# Tuning a minibinder against an importin N-terminal domain

The starting design is a 93-residue minibinder that lays its second and fourth helices against an importin N-terminal domain-containing protein from Neoptera.

Target sequence: MEQIIANLLVADSDVIQKATNDLQEAFKHPETIPQLCEITVSSKEAQIRQYSAVLLRKRLGKLRNWQMVPPEQQAM

Starting design: QPLLSTEEIRRRLERSLRAARRRRRRLGGESGRSYYLAIILFAALDIIERSDENTEKVAEILREIAAEESEEERELIELALRTAVAIARAARQ

Predicted complex (target, then binder):
């Protein structure tokens, strides 16, 4: 996962395209969630941490509609 | 955003933990572990994003809950907490 993110940050369109395809394939697997968590909290590269947080937020946003919102309404 | 009491934060986190345990039992293996983490992370992040003032309360409550869990579950809850904090901080910049 971290190498895929690093390749997304390279200034080379062929490298970026391959990394984009690899990322889309990786996201079919729920194991990417723990991997992104570890990268977000532990990567030594600030740009990789920031991008991992963005990807993880997008990944979690898709899960929100399926299982996450409590049936109980929040008091407003 | 609505102000959340400590009791409301605890209620939300405990509900999410029950859902996380159910999902882990149903799926098992790496998928069960991954969704356990994701459910707790999502709940913690939702609360922390509302106000930075909630962060210490979320941390305290999750660590209390984790004390009654297995070592693996404690590690996942801690990872969820640290990740939620990191995401919330990144969003504020």
């Amino acid at each position: 996962m971290e190498q895929i993110i690093a390749n997304l940050l390279v200034a080379d369109s062929d490298v970026i395209q391959k990394a984009t395809n690899d990322l889309q394939e990786a996201f079919k697997h729920p194991e990417t969630i723990p991997q992104l968590c570890e990268i977000t909290v532990s990567s030594k590269e600030a740009q990789i941490r920031q991008y991992s947080a963005v990807l993880l937020r997008k990944r979690l946003g898709k899960l929100r509609n399926w299982q996450m919102v409590p049936p109980e309404q929040q008091a407003m | 955003q609505p102000l959340l009491s400590t009791e409301e934060i605890r209620r939300r986190l405990e509900r999410s933990l029950r859902a996380a345990r159910r999902r882990r039992r149903r799926l098992g293996g790496e998928s069960g572990r991954s969704y356990y983490l994701a459910i707790i992370l999502f709940a913690a992040l939702d609360i922390i994003e509302r106000s930075d003032e909630n962060t210490e309360k979320v941390a305290e409550i999750l660590r209390e809950i984790a004390a009654e869990e297995s070592e693996e579950e404690r590690e996942l809850i801690e990872l969820a907490l640290r990740t939620a904090v990191a995401i919330a901080r990144a969003a504020r910049q």

All structures and outcomes here come from computation, so they are plausible predictions that no measurement has verified.

Target residues are marked as such; all others belong to the binder. Helix 2 runs from target Pro30 past target Ile33 and Leu60 to a salt bridge with target Arg57. Helix 4 covers target Cys37, Val41 and Leu56. Each trial modifies the baseline, the best design so far.

## Trial 1

Glu49 pairs with target Arg57, Leu45 grazes target Leu60, and Arg12 and Arg50 make no steady contact. What do R12K, L45A, E49R and R50L do to engagement?

They probably weaken it, so the baseline stays. Ala45 loses touch, and Arg49 sits near the like-charged target Arg57. Repulsion could contribute, but so could trimming Leu45.

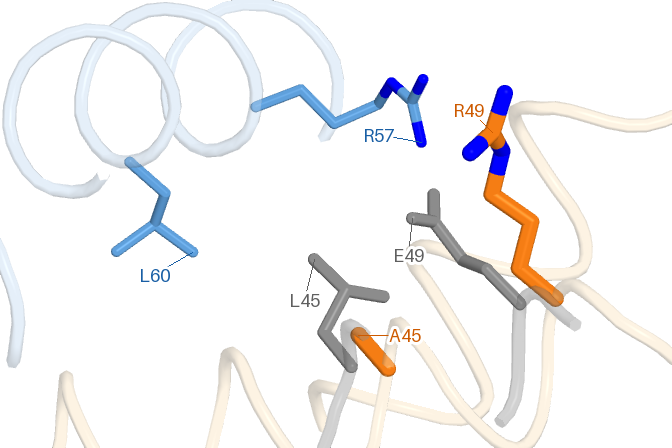
E49R and L45A near target Arg57 and Leu60, with old side chains gray, new ones orange and target residues blue. Dashes in these pictures mark polar contacts in a single prediction; some don't hold up in repeat predictions, and the text doesn't count them.

## Trial 2

Ile39 rests on target Met68, and Leu79 on target Cys37 and Glu38. Do I39M and L79Y compromise recognition?

Yes, severely, by prediction. Met39 only skims target Gln67. Tyr79 hydrogen-bonds to target Glu38, but the binder shifts and loses contacts on both helices. The ring may be too bulky here.

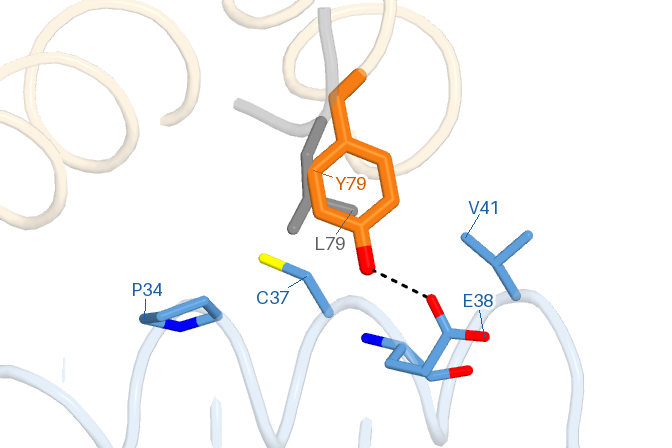
L79Y beside target Cys37, Glu38 and Val41.

## Trial 3

Leu37 touches target Pro34 and Cys37, Ala38 target Ile33, and Phe42 target Leu60 and Arg64, while Ala86 grazes target Thr40. Do L37Q, A38V, F42Y and A86D make the binder stickier?

No, it is modelled as far less sticky, with no reliable placement. Burying polar glutamine and charged aspartate could be costly, though no single change can be blamed.

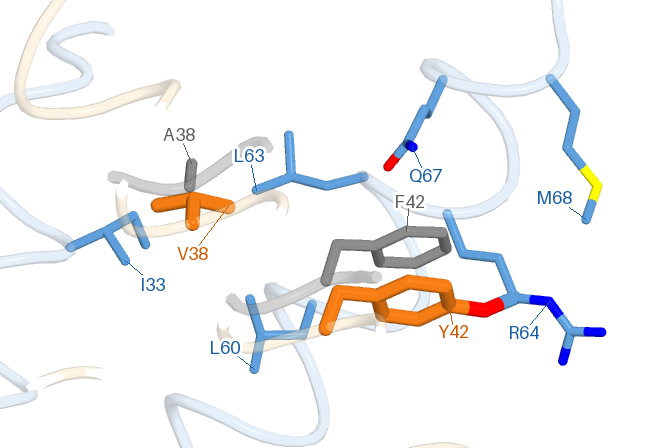
F42Y and A38V near target Ile33, Leu60 and Arg64.

## Trial 4

Thr83 lies against target Cys37, and Arg11 has no lasting contact. Should R11Y and T83L increase affinity?

No, a large decrease is expected, and the binder's position becomes uncertain. Leucine may overfill the space that threonine occupies.

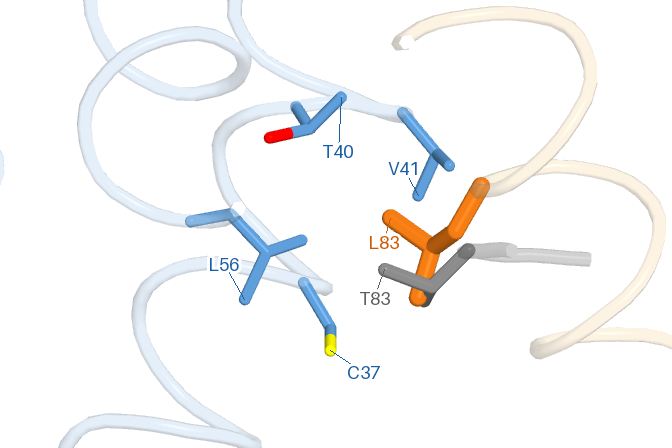
T83L among target Cys37, Thr40, Val41 and Leu56.

## Trial 5

Ser31 brushes target Pro30 and Glu31, Tyr35 leans on that proline, Thr83 meets target Cys37, and Ile77 has no steady partner. What is the verdict on S31K, Y35P, I77V and T83V?

They are predicted to be detrimental. Val83 keeps its contact, but Lys31 and Pro35 make none, and nearby helix 2 contacts disappear. Proline, lacking a backbone amide hydrogen, may disturb that helix.

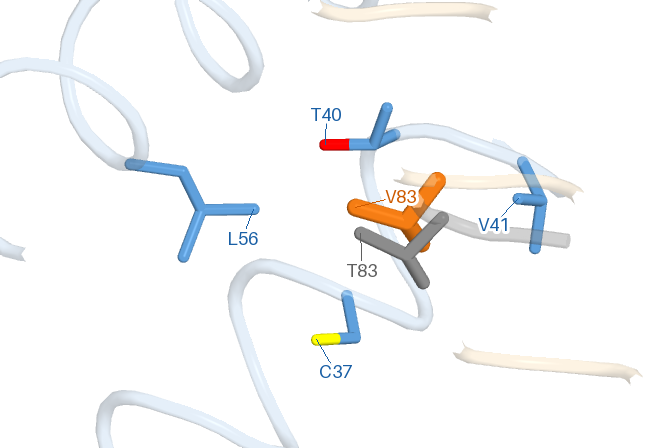
T83V among target Cys37, Thr40, Val41 and Leu56.

## Trial 6

Ser34 hydrogen-bonds to the backbone of target Pro30, Ala38 touches target Ile33, Phe42 meets target Leu60 and Arg64, and Ala19 has no steady contact. Is the target bound less tightly after A19I, S34A, A38L and F42K?

No, predicted binding is tighter, and this becomes the baseline. Ala34 nestles against target Pro30 and Ile33, Leu38 spans target Ile33 and Arg59, and Tyr35 gains a hydrogen bond to that arginine. Lys42 lies on target Leu60 and Met68, near the like-charged target Arg64, while Ile19 skims target Gln67. Fuller nonpolar cover of target Ile33 is a plausible cause, though no change is isolated.

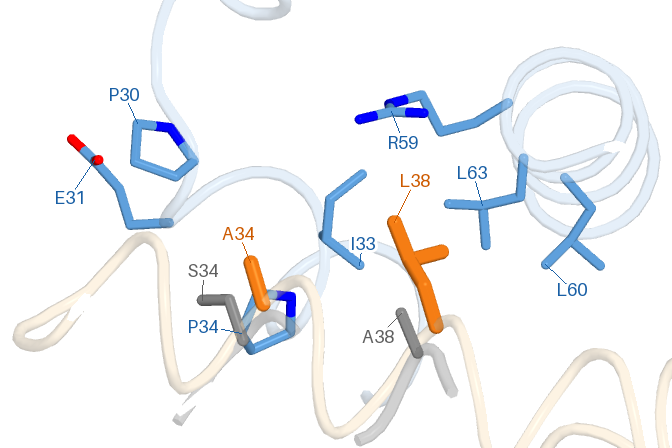
A38L and S34A near target Pro30, Ile33 and Arg59.

## Trial 7

Glu30 touches target Pro30, and Ala34 touches target Pro30 and Ile33. How do E30L and A34L affect engagement?

It is predicted to weaken. Leu30 loses contact. Leu34 adds target Pro34 and Trp66, yet Tyr35 loses its hydrogen bond. A larger residue at 34 may push its neighbors away from the target.

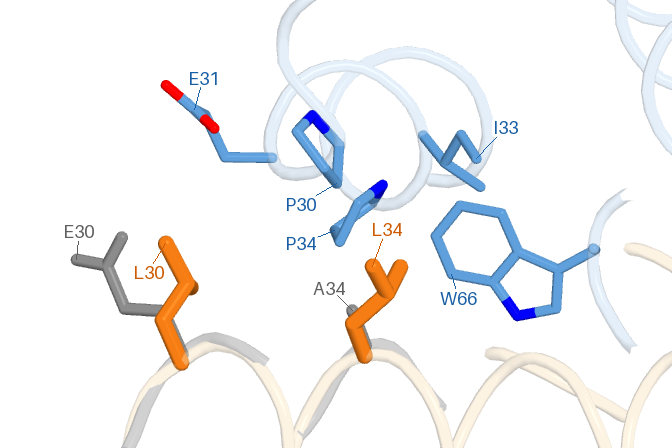
A34L and E30L near target Pro30, Ile33 and Trp66, with the old binder laid onto the new pose.

## Trial 8

Leu41 rests on target Leu60, and Ala43 makes no lasting contact. Do L41I and A43V compromise recognition?

No, computed recognition improves, and both changes join the baseline. Ile41 stays on target Leu60 and Val43 just reaches target Met68, while Leu37 and Thr83 lose some packing. These contacts do not explain the gain.

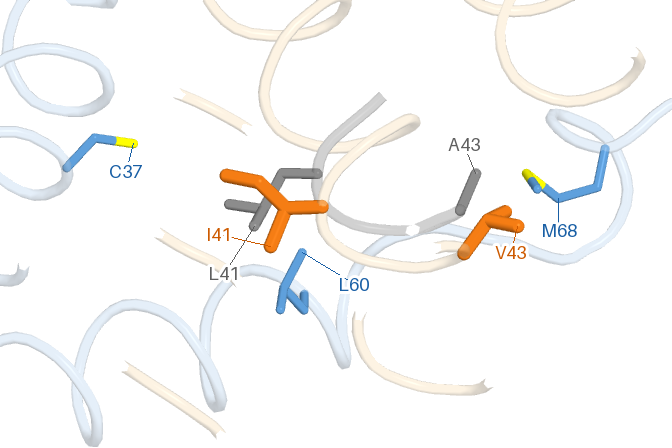
L41I and A43V near target Cys37, Leu60 and Met68.

## Trial 9

Ile19 now meets target Met68, Tyr35 hydrogen-bonds to target Arg59, and Leu38 covers target Ile33, Arg59 and Leu60, sharing the last with Ile41. Do I19A, Y35L, L38F and I41L make the binder stickier?

No, it is predicted to be less sticky. The binder shifts, Ala19 and Leu35 lose contact, and Phe38 and Leu41 touch only target Leu60. Losing the hold on target Ile33 and Arg59 probably matters.

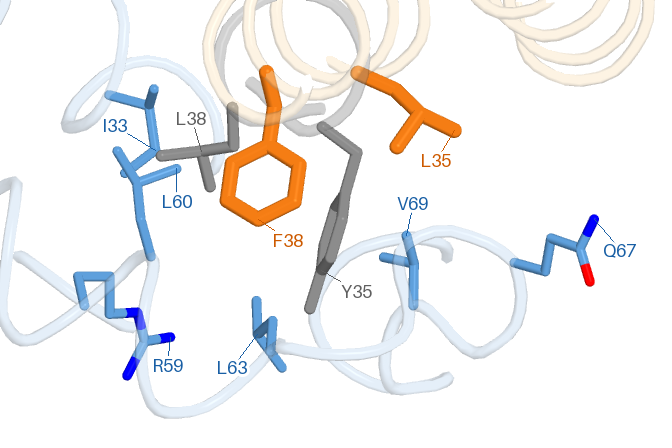
L38F and Y35L near target Ile33, Arg59, Leu60 and Leu63.

## Trial 10

Arg15 lies along target Val69 and Pro70, Ala34 against target Pro30 and Ile33, and Ala86 on target Thr40, while Val43 grazes target Met68. Should R15L, A34L, V43I and A86P raise affinity?

No, a steep fall is expected, and no dependable binding arrangement emerges. Proline may break helix 4, and leucine may again crowd position 34.

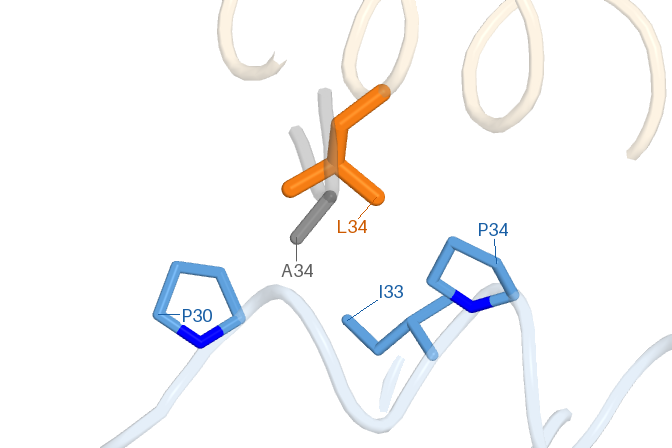
A34L beside target Pro30, Ile33 and Pro34.

## Trial 11

Arg23 leans on target Trp66, and Glu30 on target Pro30 and Glu31. Glu49 pairs with target Arg57, which Ala88 brushes. What is the verdict on R23K, E30K, E49K and A88G?

The prediction is roughly neutral, so the baseline stays. Lys30 keeps both contacts, Lys23 skims target Gln67, and Lys49 and Gly88 have no steady partners. The salt bridge appears dispensable.

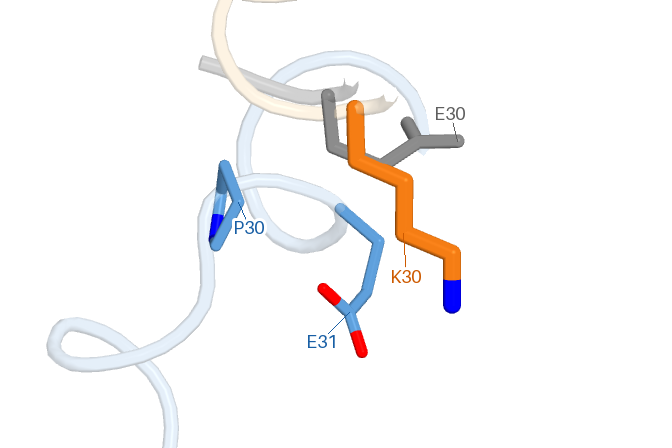
E30K beside target Pro30 and Glu31.

## Trial 12

Ile19 and Ile39 share target Met68, Glu30 meets target Pro30 and Glu31, and Leu45 grazes target Arg57 and Leu60. Is the target held less tightly after I19M, E30R, I39L and L45E?

Yes, modelled binding is looser. Arg30 forms a salt bridge with target Glu31, and Glu45 with target Arg57. However, Met19 and Leu39 move to target Gln67, and Ala86 leaves target Thr40. The charge pairs apparently fail to repay the lost nonpolar packing.

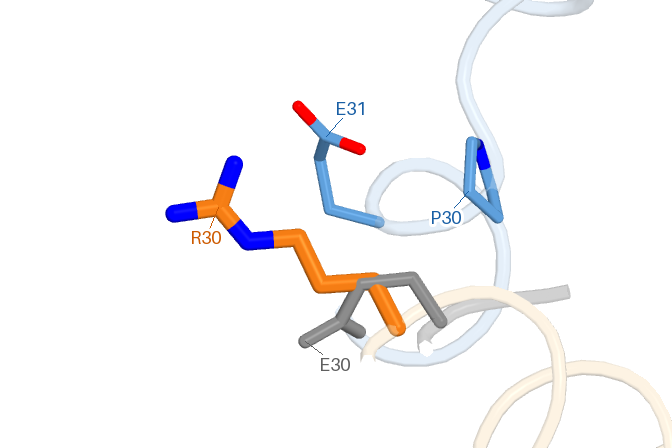
E30R beside target Pro30 and Glu31.

## Trial 13

Glu30 touches target Pro30 and Glu31, and Ser31 shares the proline. What do E30A and S31E mean for engagement?

Little difference is predicted, and neither is kept. Both new residues preserve the contacts, suggesting that this spot cares little about charge.

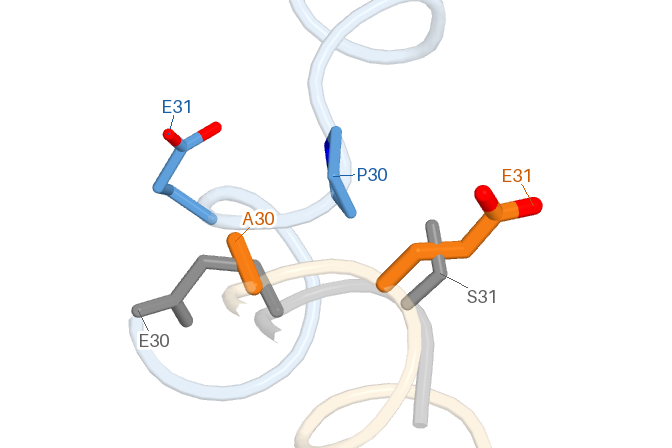
E30A and S31E beside target Pro30 and Glu31.

## Trial 14

Lys42 now only brushes target Leu60 and Leu63, Glu49 pairs with target Arg57, Arg82 rests on target Val41, and Ala90 skims target Gln50 and Ala53. Do K42S, E49I, R82L and A90L compromise recognition?

No, computed recognition is about the same, and the baseline stands. Ser42 and Leu82 keep their contacts, and Leu90 settles against target Arg49 and Gln50. The salt bridge goes, as does Arg23's contact with target Trp66, again suggesting that neither is essential.

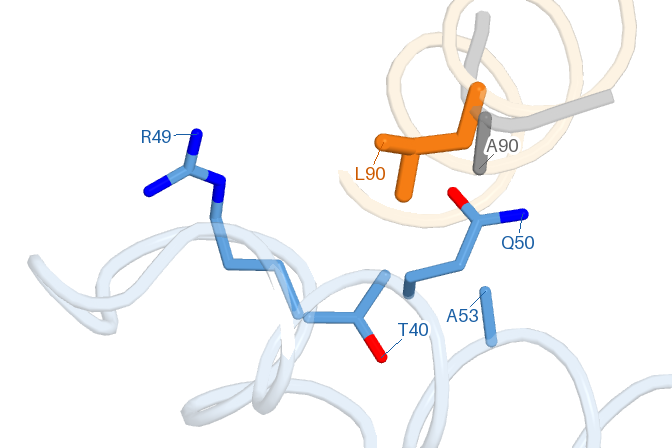
A90L near target Arg49, Gln50 and Ala53.

## Trial 15

Ile19 touches target Met68, Lys42 grazes target Leu60 and Leu63, and Arg18 and Arg22 lack steady contacts. Do R18T, I19A, R22L and K42M make the binder stickier?

No, it is modelled as about equally sticky, and the changes are dropped. Ala19 loses contact, while Met42 lies against target Leu63 and Arg64. Either Ile19 matters little or the effects cancel.

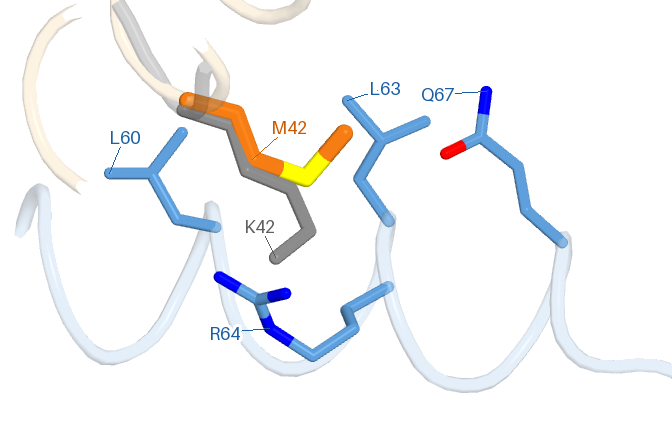
K42M near target Leu60, Leu63 and Arg64.

## Trial 16

Arg15 meets target Val69 and Pro70, Glu49 target Arg57, Leu79 target Cys37 and Glu38, and Ala86 target Thr40. Should R15K, E49W, L79N and A86Q increase affinity?

No, a large decrease is expected. Trp49 lies on target Arg57 and Gln86 on target Thr40 and Val41, but Lys15 loses contact and Asn79 scarcely reaches target Cys37. Polar residues at 79 and 86 may suit this largely nonpolar patch poorly.

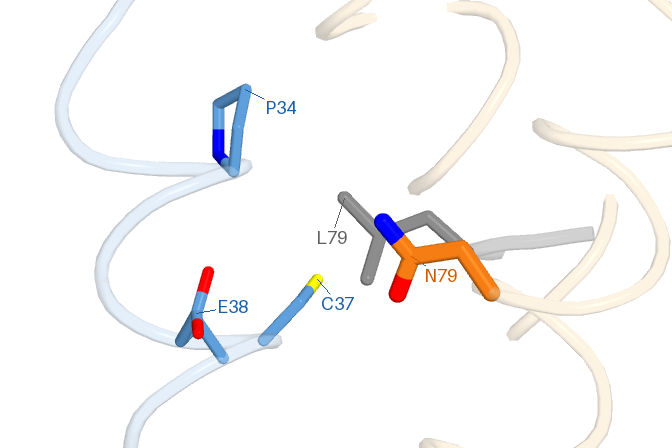
L79N beside target Pro34, Cys37 and Glu38.

## What this target wants

The best design comes from trial 8 and carries A19I, S34A, A38L, L41I, F42K and A43V. It is predicted to be far better than the start, with a confidently modelled interface.

Final design: QPLLSTEEIRRRLERSLRIARRRRRRLGGESGRAYYLLIIIKVALDIIERSDENTEKVAEILREIAAEESEEERELIELALRTAVAIARAARQ

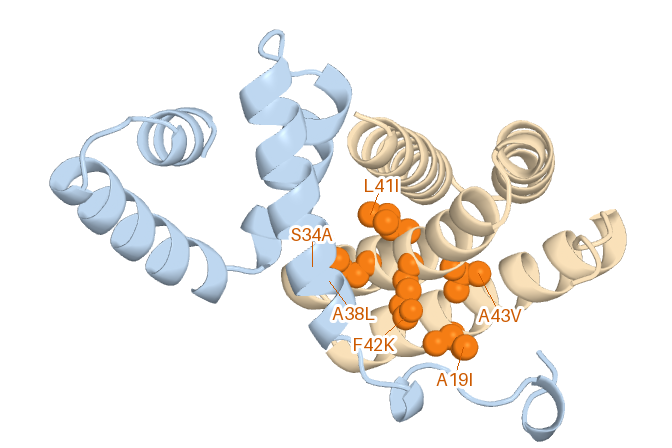
The final complex, with the target pale blue, the binder pale orange and side chains that differ from the start as orange spheres.

Because changes always come in groups, preferences at single positions are inferences. On helix 2, the predictions favor close nonpolar packing: small Ala34 against target Pro30 and Ile33, aliphatic Leu38 and Ile41 over target Leu60, and Ile39 on target Met68. Tyr35 adds a hydrogen bond to target Arg59.

On helix 4, they favor aliphatic Leu79 and compact Thr83 on target Cys37, and small Ala86 on target Thr40. Ile87 covers target Ala53 and Leu56, but is never varied.

Positions 30, 42 and 49 accept several kinds of side chain, and salt bridges show no clear benefit. The predictions argue against prolines in the contacting helices, extra bulk at 34, 83 or 86, and polar replacements for Leu37 or Leu79.